Q: The surface in question belongs to a DUF2794 domain-containing protein from Elstera: a patch where helices, a neighbouring strand and the loop between them offer both greasy and charged side chains. The binder is a nanobody, which reaches its target mainly through three loops, CDR1, CDR2 and CDR3. The target sequence is MTGLIHLSDFRPNRHRVTFNRAELQEILNLYSRRVSRGEWRDYAIDMGNGVAMFSIFRSSFELPLYSIVKRASGRQTDYVLMSGRQKLRQERSLAELLAYLDARALSLVK
The starting nanobody, and so the first parent sequence, is QVQLVETGGGLVQPGGSLRLSCTASGFTFKSHIVTWYRQAPGKQRELVAVILVAFGLTNYTDSVRGRFTISRDNTKNMVYLQMNSLKPEDTAVYYCNVRAAGSWGQGTQVTVSS

Predicted starting complex, target first:
Amino acid sequence: MTGLIHLSDFRPNRHRVTFNRAELQEILNLYSRRVSRGEWRDYAIDMGNGVAMFSIFRSSFELPLYSIVKRASGRQTDYVLMSGRQKLRQERSLAELLAYLDARALSLVK
Amino acid sequence: QVQLVETGGGLVQPGGSLRLSCTASGFTFKSHIVTWYRQAPGKQRELVAVILVAFGLTNYTDSVRGRFTISRDNTKNMVYLQMNSLKPEDTAVYYCNVRAAGSWGQGTQVTVSS
């Protein structure tokens, strides 16, 4: 009849979180405005372990100035703005998170 | 050491077209943002177009939107700037850049004159 089920026989589907094309376009639009002013110069995208991260670099690329983190939160998606290890803002809308970042970056340039 | 080379500039009449190319040695564009800048005599260098190469996503400064198209060919490791409906105001030295390059290339001269 049915035998024992070994744990090694299970391969659960891993949920991957990625930025979709519309999200990347929104991020690139903001990035382009800041690159034209010389404030941001490069990026990195990291994906895995239920998280996607878009990191933004200033005049030095050793440390990111900001990171936009997309993560699953139950059935919903959260977006987190990080600076180093500090969480600056958390929103359920990427547009709202980017509006916050845009306002913050403008204030710093003043 | 990353080196970028811009080619394809020249003299063209208003309304004409040119295609600029950006090539690299020792470097692959695929995982980077590549930016075209231009600098006219006596002016500051300004952004023209940007591409997120891995995904083909682009943006442009307002003065060239609809006339210029940035694109890439990952199999040839090249980035292009197609310039249509050229105006005298587009006259400048054009540069491509990535952060990894560390310095500007020589650029390529575009001159739009009747």
Which residues form the patch, and how solid is the evidence?

A: On the target's helices, the patch includes Arg21, Leu24, Gln25, Leu28, Asn29, Tyr31, Ser32, Val35 and Ser36. Gly38 and Trp40 sit in loops, and Arg41, Asp42, Tyr43 and Ile45 in strands. Every structure and outcome here is a computed prediction, and no experiment has checked any of them. The model cannot place the starting nanobody reliably, so its contacts can't be read.

Q: Trial 1 engineers Phe55 to Leu into CDR2. Is the predicted result a gain, a loss, or no real change in binding?

A: A loss, by the prediction. Neither version is placed reliably, so contacts can't explain it. Both side chains are hydrophobic, but Leu is smaller and lacks the aromatic ring, which may matter. Phe55 stays.

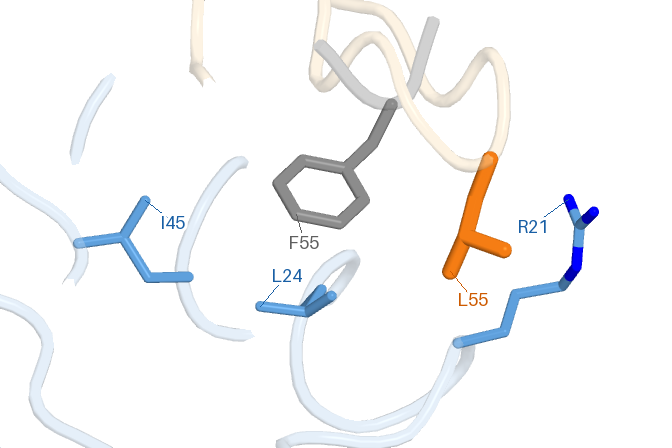
Phe55 to Leu in close-up, with the old side chain in gray, the new one in orange and the target's Arg21, Leu24 and Ile45 in blue. Here and below, any dashes link polar atoms that lie close in one sampled model; a bond that most other predictions lack is treated as absent in the text.

Q: Trial 2 changes Leu52, also in CDR2, to Gly. Does the variant retain, exceed or fall short of the parent sequence's predicted binding?

A: It falls short of it in the prediction. Gly removes the whole hydrophobic side chain and makes the backbone more flexible, and either could hurt. With no dependable pose before or after, that remains an inference. Leu52 stays.

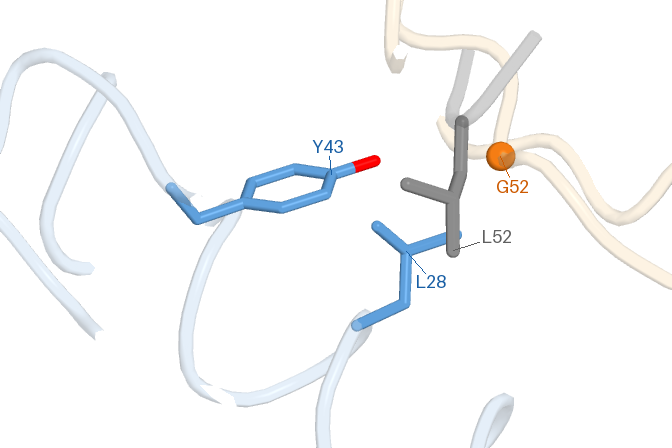
Leu52 to Gly, shown with the target's Leu28 and Tyr43.

Q: Trial 3 changes Gly56, at the tip region of CDR2, to Thr. Which is predicted to bind more strongly, the variant or the parent sequence?

A: The parent sequence is predicted to bind more strongly. Thr adds a branched side chain where Gly has none, and the loop may not accommodate it. The poses are too uncertain to show what either residue touches. Gly56 is kept.

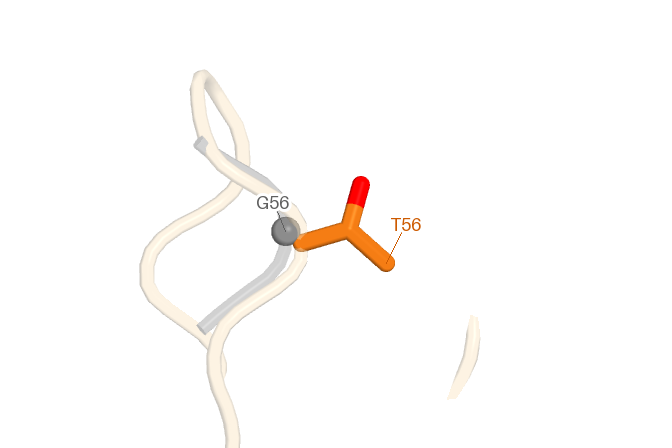
Gly56 to Thr, with no target residue close enough to be drawn.

Q: Trial 4 makes two changes at once: Ile33 to Val in CDR1 and Leu52 to Ile in CDR2. Does the pair strengthen the predicted hold on the target?

A: No, binding is predicted to get weaker. Both changes keep a hydrophobic side chain, so the difference lies in size and shape: Val is smaller than Ile, and Ile branches differently from Leu. Nothing separates the two effects, and no reliable contacts exist to help. Neither change is carried forward.

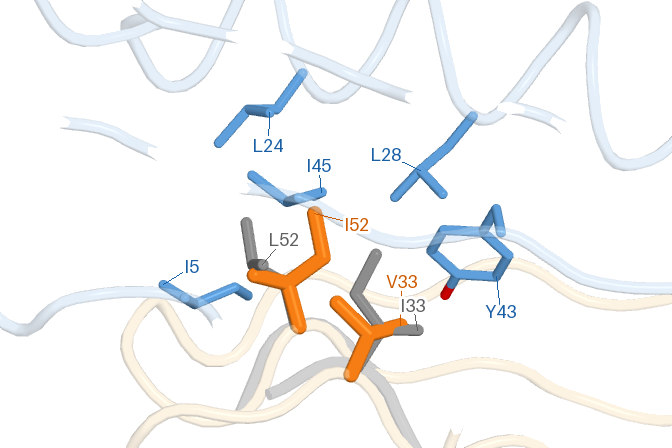
Ile33 to Val and Leu52 to Ile, with the old binder laid onto the new pose and the target's Leu24, Leu28, Tyr43 and Ile45 among the residues drawn.

Q: Trial 5 pairs Gly56 to Asp in CDR2 with Arg99 to Lys in CDR3. Gain, loss, or no real change?

A: A predicted loss. Asp brings a negative charge to a position that had no side chain, while Lys keeps Arg's positive charge but not its broad, flat end group. Either could be responsible, and the unsettled poses don't say which. Gly56 and Arg99 both stay.

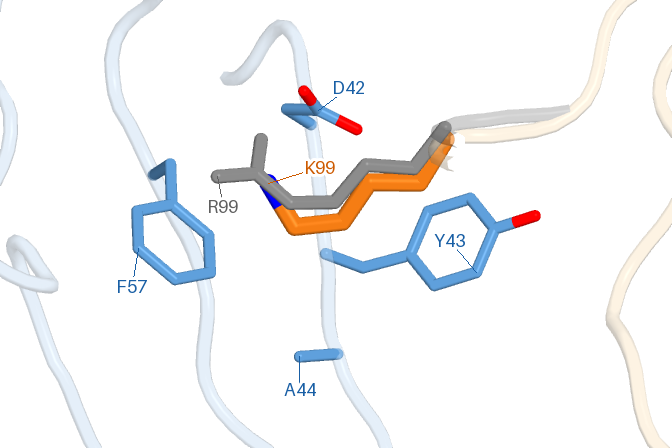
Arg99 to Lys, from the paired trial, with the old binder laid onto the new pose near the target's Asp42, Tyr43, Ala44 and Phe57.

Q: Trial 6 changes Ala101, in CDR3, to Ile. Does this variant retain, exceed or fall short of the parent sequence's predicted binding?

A: It exceeds it, by the prediction. Yet Ile101 makes no lasting contact with the target, so direct contact doesn't explain the gain. Its larger hydrophobic side chain may help steady the binder's own loop. Ile101 joins the parent sequence, whose contacts can now be read.

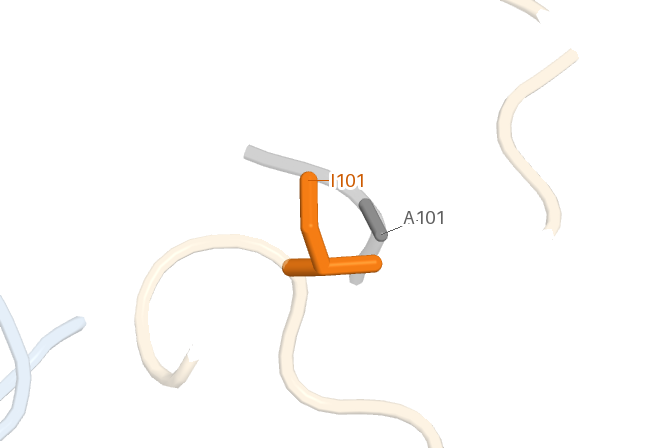
Ala101 to Ile, with no target residue close enough to be drawn.

Q: Trial 7 returns to CDR2 and changes Phe55 to Glu. Which ranks higher in predicted binding?

A: The parent sequence, by a large predicted margin. Its Phe55 lies against the target's Leu24, and its backbone hydrogen-bonds to Arg21. With Glu, the model no longer finds a dependable pose. A charged side chain is a poor match for greasy Leu24, which probably outweighs any attraction to Arg21. Phe55 stays.

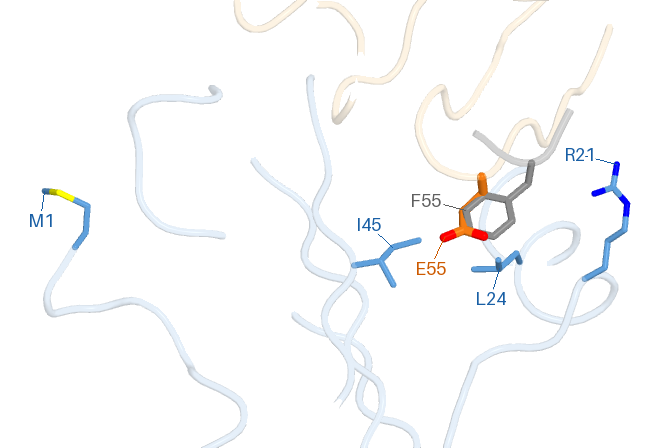
Phe55 to Glu, shown with the target's Arg21, Leu24 and Ile45 among the residues drawn.

Q: Trial 8 changes Leu57, near the end of CDR2, to Tyr. Does that strengthen the predicted grip?

A: No, binding is predicted to be much weaker. Leu57 nestles against the target's Arg21, Leu24 and Gln25, and the Tyr variant has no reliable placement. Tyr is larger and carries a polar hydroxyl, so it may not fit the space that Leu fills. Leu57 remains.

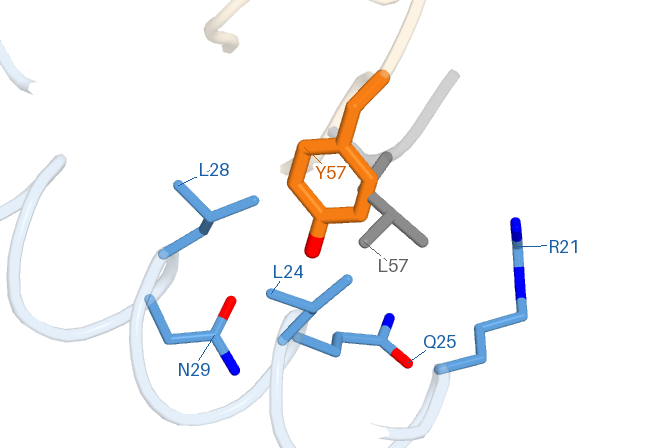
Leu57 to Tyr, with the target's Arg21, Leu24, Gln25, Leu28 and Asn29.

Q: Trial 9 changes Leu52 to Ser. Gain, loss, or no real change?

A: A large predicted loss. In the parent sequence, Leu52 rests on the target's Leu28 and Tyr43. Ser is small and polar, so it offers little to that hydrophobic contact, and the pose becomes unreliable. The earlier Gly variant also gave up Leu's bulk here and also ranked lower. Leu52 stays.

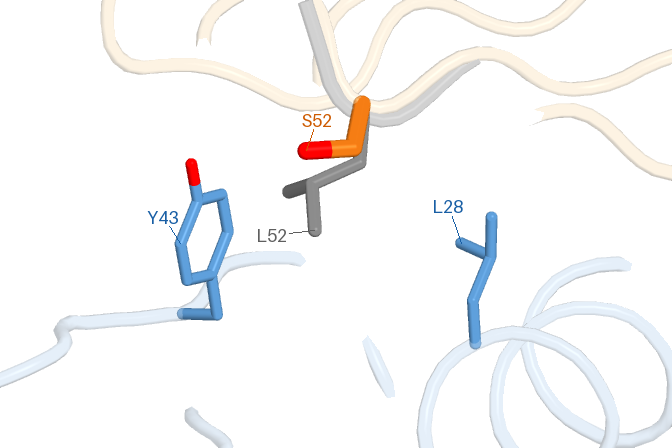
Leu52 to Ser, with the variant laid onto the earlier design's pose beside the target's Leu28 and Tyr43.

Q: Trial 10 changes Ala100, in CDR3, to Met. Does the variant match, beat or fall short of the parent sequence?

A: It falls short in predicted binding. Ala100 shares a backbone-to-backbone hydrogen bond with the target's Arg41 and sits against Asp42. Met is far longer, and its bulk may disturb that close approach; no trustworthy pose remains to confirm it. Ala100 is kept.

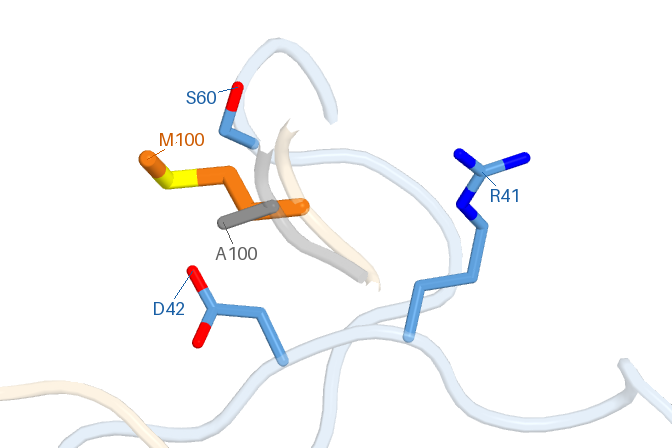
Ala100 to Met, near the target's Arg41, Asp42 and Ser60.

Q: Trial 11 puts in two Tyr residues: Ile33 to Tyr in CDR1 and Gly56 to Tyr in CDR2. Which is predicted to bind more strongly, this variant or the parent sequence?

A: The parent sequence, by a wide predicted margin. Ile33 lies against the target's Tyr31 and Tyr43, while Gly56 only grazes Arg21. Both replacements are much bulkier, which may crowd the interface, and confidence in the pose is lost. The trial can't say which change does the harm. Both originals stay.

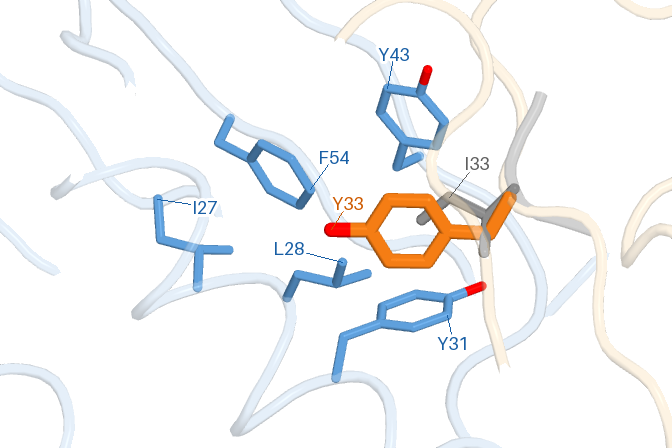
Ile33 to Tyr, from the paired trial, with the variant laid onto the earlier design's pose near the target's Leu28, Tyr31 and Tyr43.

Q: Trial 12 changes Ala100 to Pro. Does this strengthen the hold on the target?

A: No, the prediction is much weaker binding. Ala100 has the same contacts as before: the backbone bond with the target's Arg41 and the packing on Asp42. Pro has a rigid ring and no backbone N-H, so it is a risky choice where the backbone itself does the bonding. The model can't settle on a pose, and Ala100 stays.

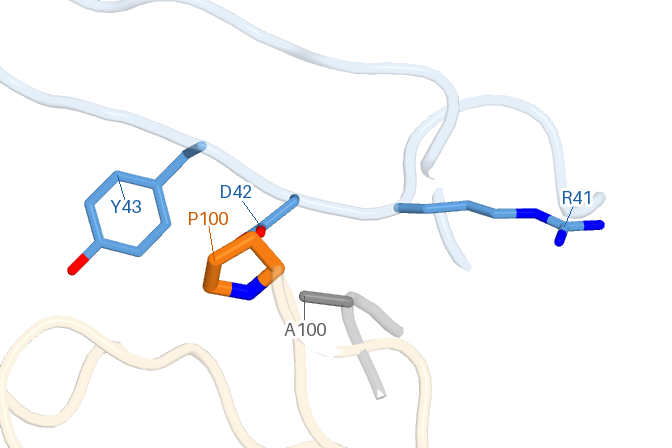
Ala100 to Pro, with the variant laid onto the earlier design's pose near the target's Arg41, Asp42 and Tyr43.

Q: Trial 13 changes two CDR1 neighbours, Lys30 to Val and Ser31 to Trp. Gain, loss, or no real change?

A: A large predicted loss. Lys30 has no stable contact with the target, and Ser31 only brushes Tyr43, so little direct contact was there to lose. Trp's size may be hard to accommodate, but the pair leaves the cause open, and the new pose is unreliable. Lys30 and Ser31 stay.

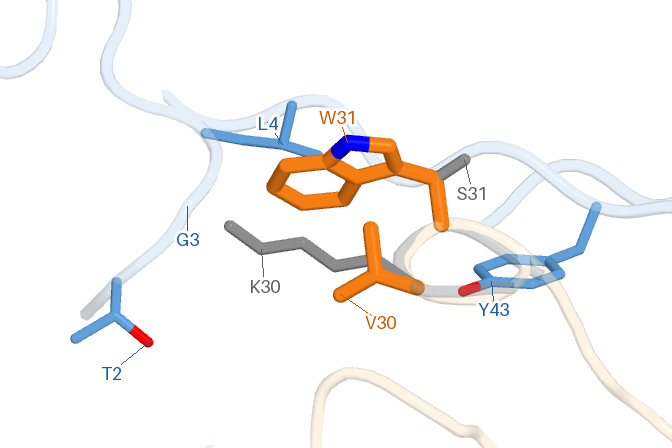
Lys30 to Val and Ser31 to Trp, with the variant laid onto the earlier design's pose and the target's Tyr43 among the residues drawn.

Q: Trial 14 combines Leu52 to Tyr with Phe55 to Leu, both in CDR2. Does the double variant retain, exceed or fall short of the parent sequence's predicted binding?

A: It falls far short, according to the prediction. Leu52 covers the target's Leu28 and Tyr43; Phe55 covers Leu24 and bonds to Arg21 through its backbone. The pair adds bulk at one position and removes it at the other, which may upset both fits, and no dependable pose results. The shares can't be divided, and neither change is kept.

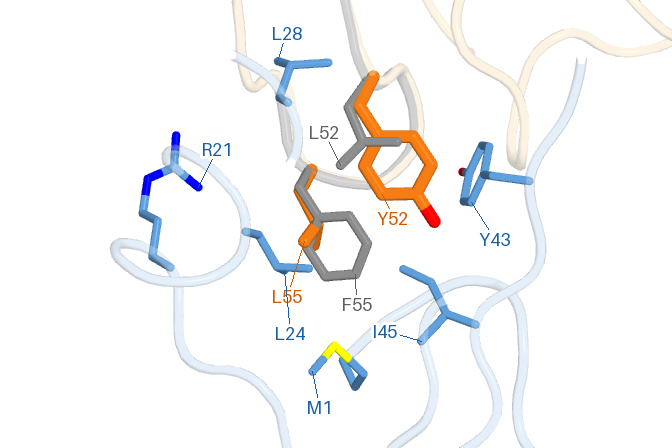
Leu52 to Tyr and Phe55 to Leu, with the variant laid onto the earlier design's pose near the target's Arg21, Leu24, Leu28 and Tyr43.

Q: Trial 15 changes His32, in CDR1, to Tyr. Which ranks higher in predicted binding?

A: The parent sequence ranks higher in the prediction. His32 makes only slight contact with the target's Asp42 and Tyr43. Tyr is bulkier and carries no positive charge to offer Asp42, a plausible handicap, though its pose is too uncertain to test the idea. His32 stays.

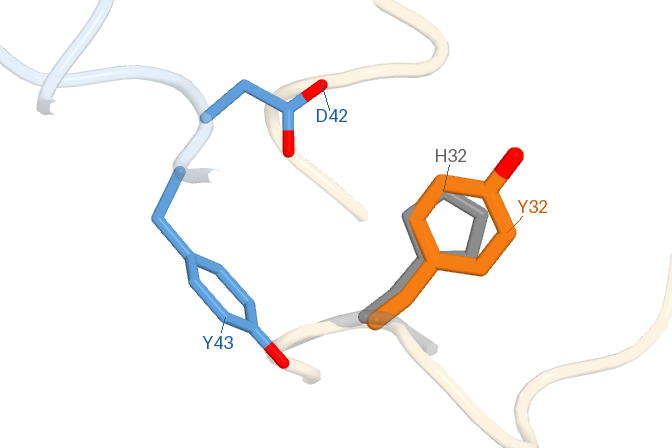
His32 to Tyr, with the variant laid onto the earlier design's pose beside the target's Asp42 and Tyr43.

Q: Trial 16 changes the same His32 to Lys. Does that strengthen the predicted binding?

A: Yes, the prediction is stronger binding. The slight contact with Asp42 and Tyr43 gives way to a salt bridge between Lys32 and the target's Asp42. Opposite charges attract, which probably accounts for at least part of the gain. Lys32 joins Ile101 in the parent sequence.

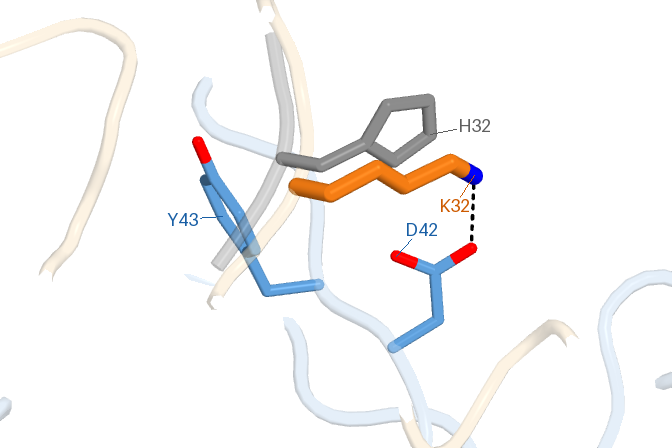
His32 to Lys, beside the target's Asp42 and Tyr43.

Q: Trial 17 pairs Thr58 to Val in CDR2 with Ala100 to Thr in CDR3. Gain, loss, or no real change?

A: A large predicted loss. Position 58 keeps its backbone hydrogen bond to the target's Gln25. Position 100 still packs on Asp42 but loses its backbone bond with Arg41. That lost bond is the visible difference and may explain much of the drop, though the paired design proves nothing about either change alone. Thr58 and Ala100 stay.

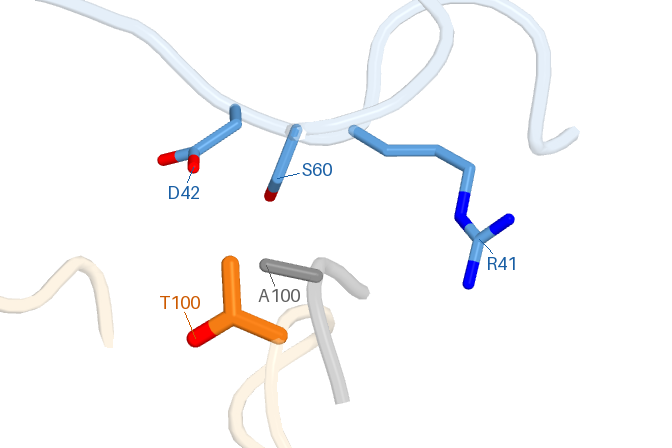
Ala100 to Thr, from the paired trial, near the target's Arg41, Asp42 and Ser60.

Q: Trial 18 combines Val50 to Ile in CDR2 with Arg99 to Gln in CDR3. Does the variant retain, exceed or fall short of the parent sequence's predicted binding?

A: It exceeds it by a large predicted margin. Ile50 keeps Val50's contact with the target's Leu28 and also reaches Ser32. Gln99 keeps the side-chain hydrogen bond to Val35's backbone and the packing on Val35 and Arg41, and its backbone now bonds to Arg41. Removing a positive charge near Arg41 may help, but the two changes can't be credited separately. Both are carried forward.

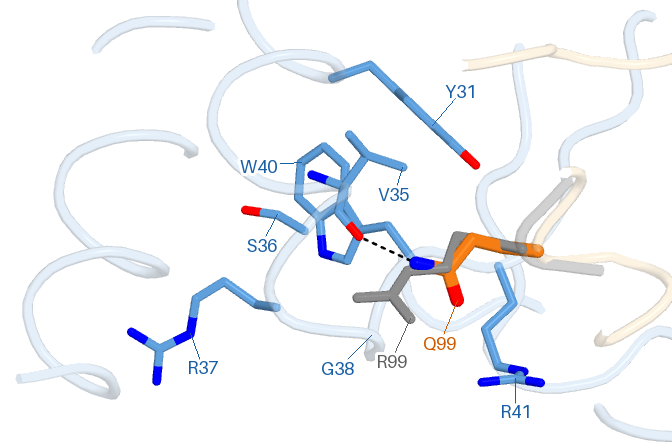
Arg99 to Gln, from the paired trial, with the target's Val35, Gly38, Trp40 and Arg41 among the residues drawn.

Q: Which design is the overall best, then?

A: It is the parent sequence with Ile101, Lys32, Ile50 and Gln99 all in place, predicted to bind far better than the start and now placed with confidence: QVQLVETGGGLVQPGGSLRLSCTASGFTFKSKIVTWYRQAPGKQRELVAIILVAFGLTNYTDSVRGRFTISRDNTKNMVYLQMNSLKPEDTAVYYCNVQAIGSWGQGTQVTVSS

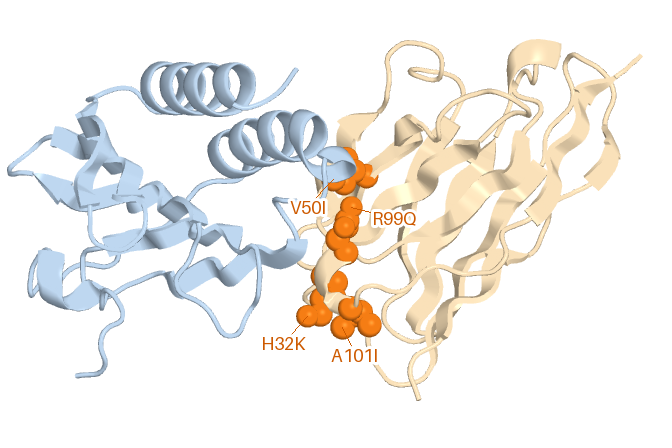
The whole final complex, with the target in pale blue, the binder in pale orange and the side chains that differ from the start as orange spheres.

Q: What does this target want from a binder?

A: The predictions favor a hydrophobic CDR2 face against the helix. Leu52 meets Leu28 and Tyr43, Phe55 meets Leu24 and Ile45, and Leu57 meets Arg21 and Leu24. Small or polar residues at 52, Leu or Glu at 55, and Tyr at 57 all rank lower. Ile33 in CDR1 adds contact with Tyr31 and Tyr43, though its replacements were tried only in pairs.

At position 32, a positive charge suits the target's Asp42: Lys is favored over His, and Tyr falls behind. Position 100 favors a small residue with its backbone close to Arg41; Met and Pro both lose, as does Thr in its pair. Gly56 is best left alone, though only Thr was tested there by itself.

Ile50 and Gln99 look favorable together, with their separate shares unknown. Ile101 is a reminder that a helpful residue need not touch the target at all.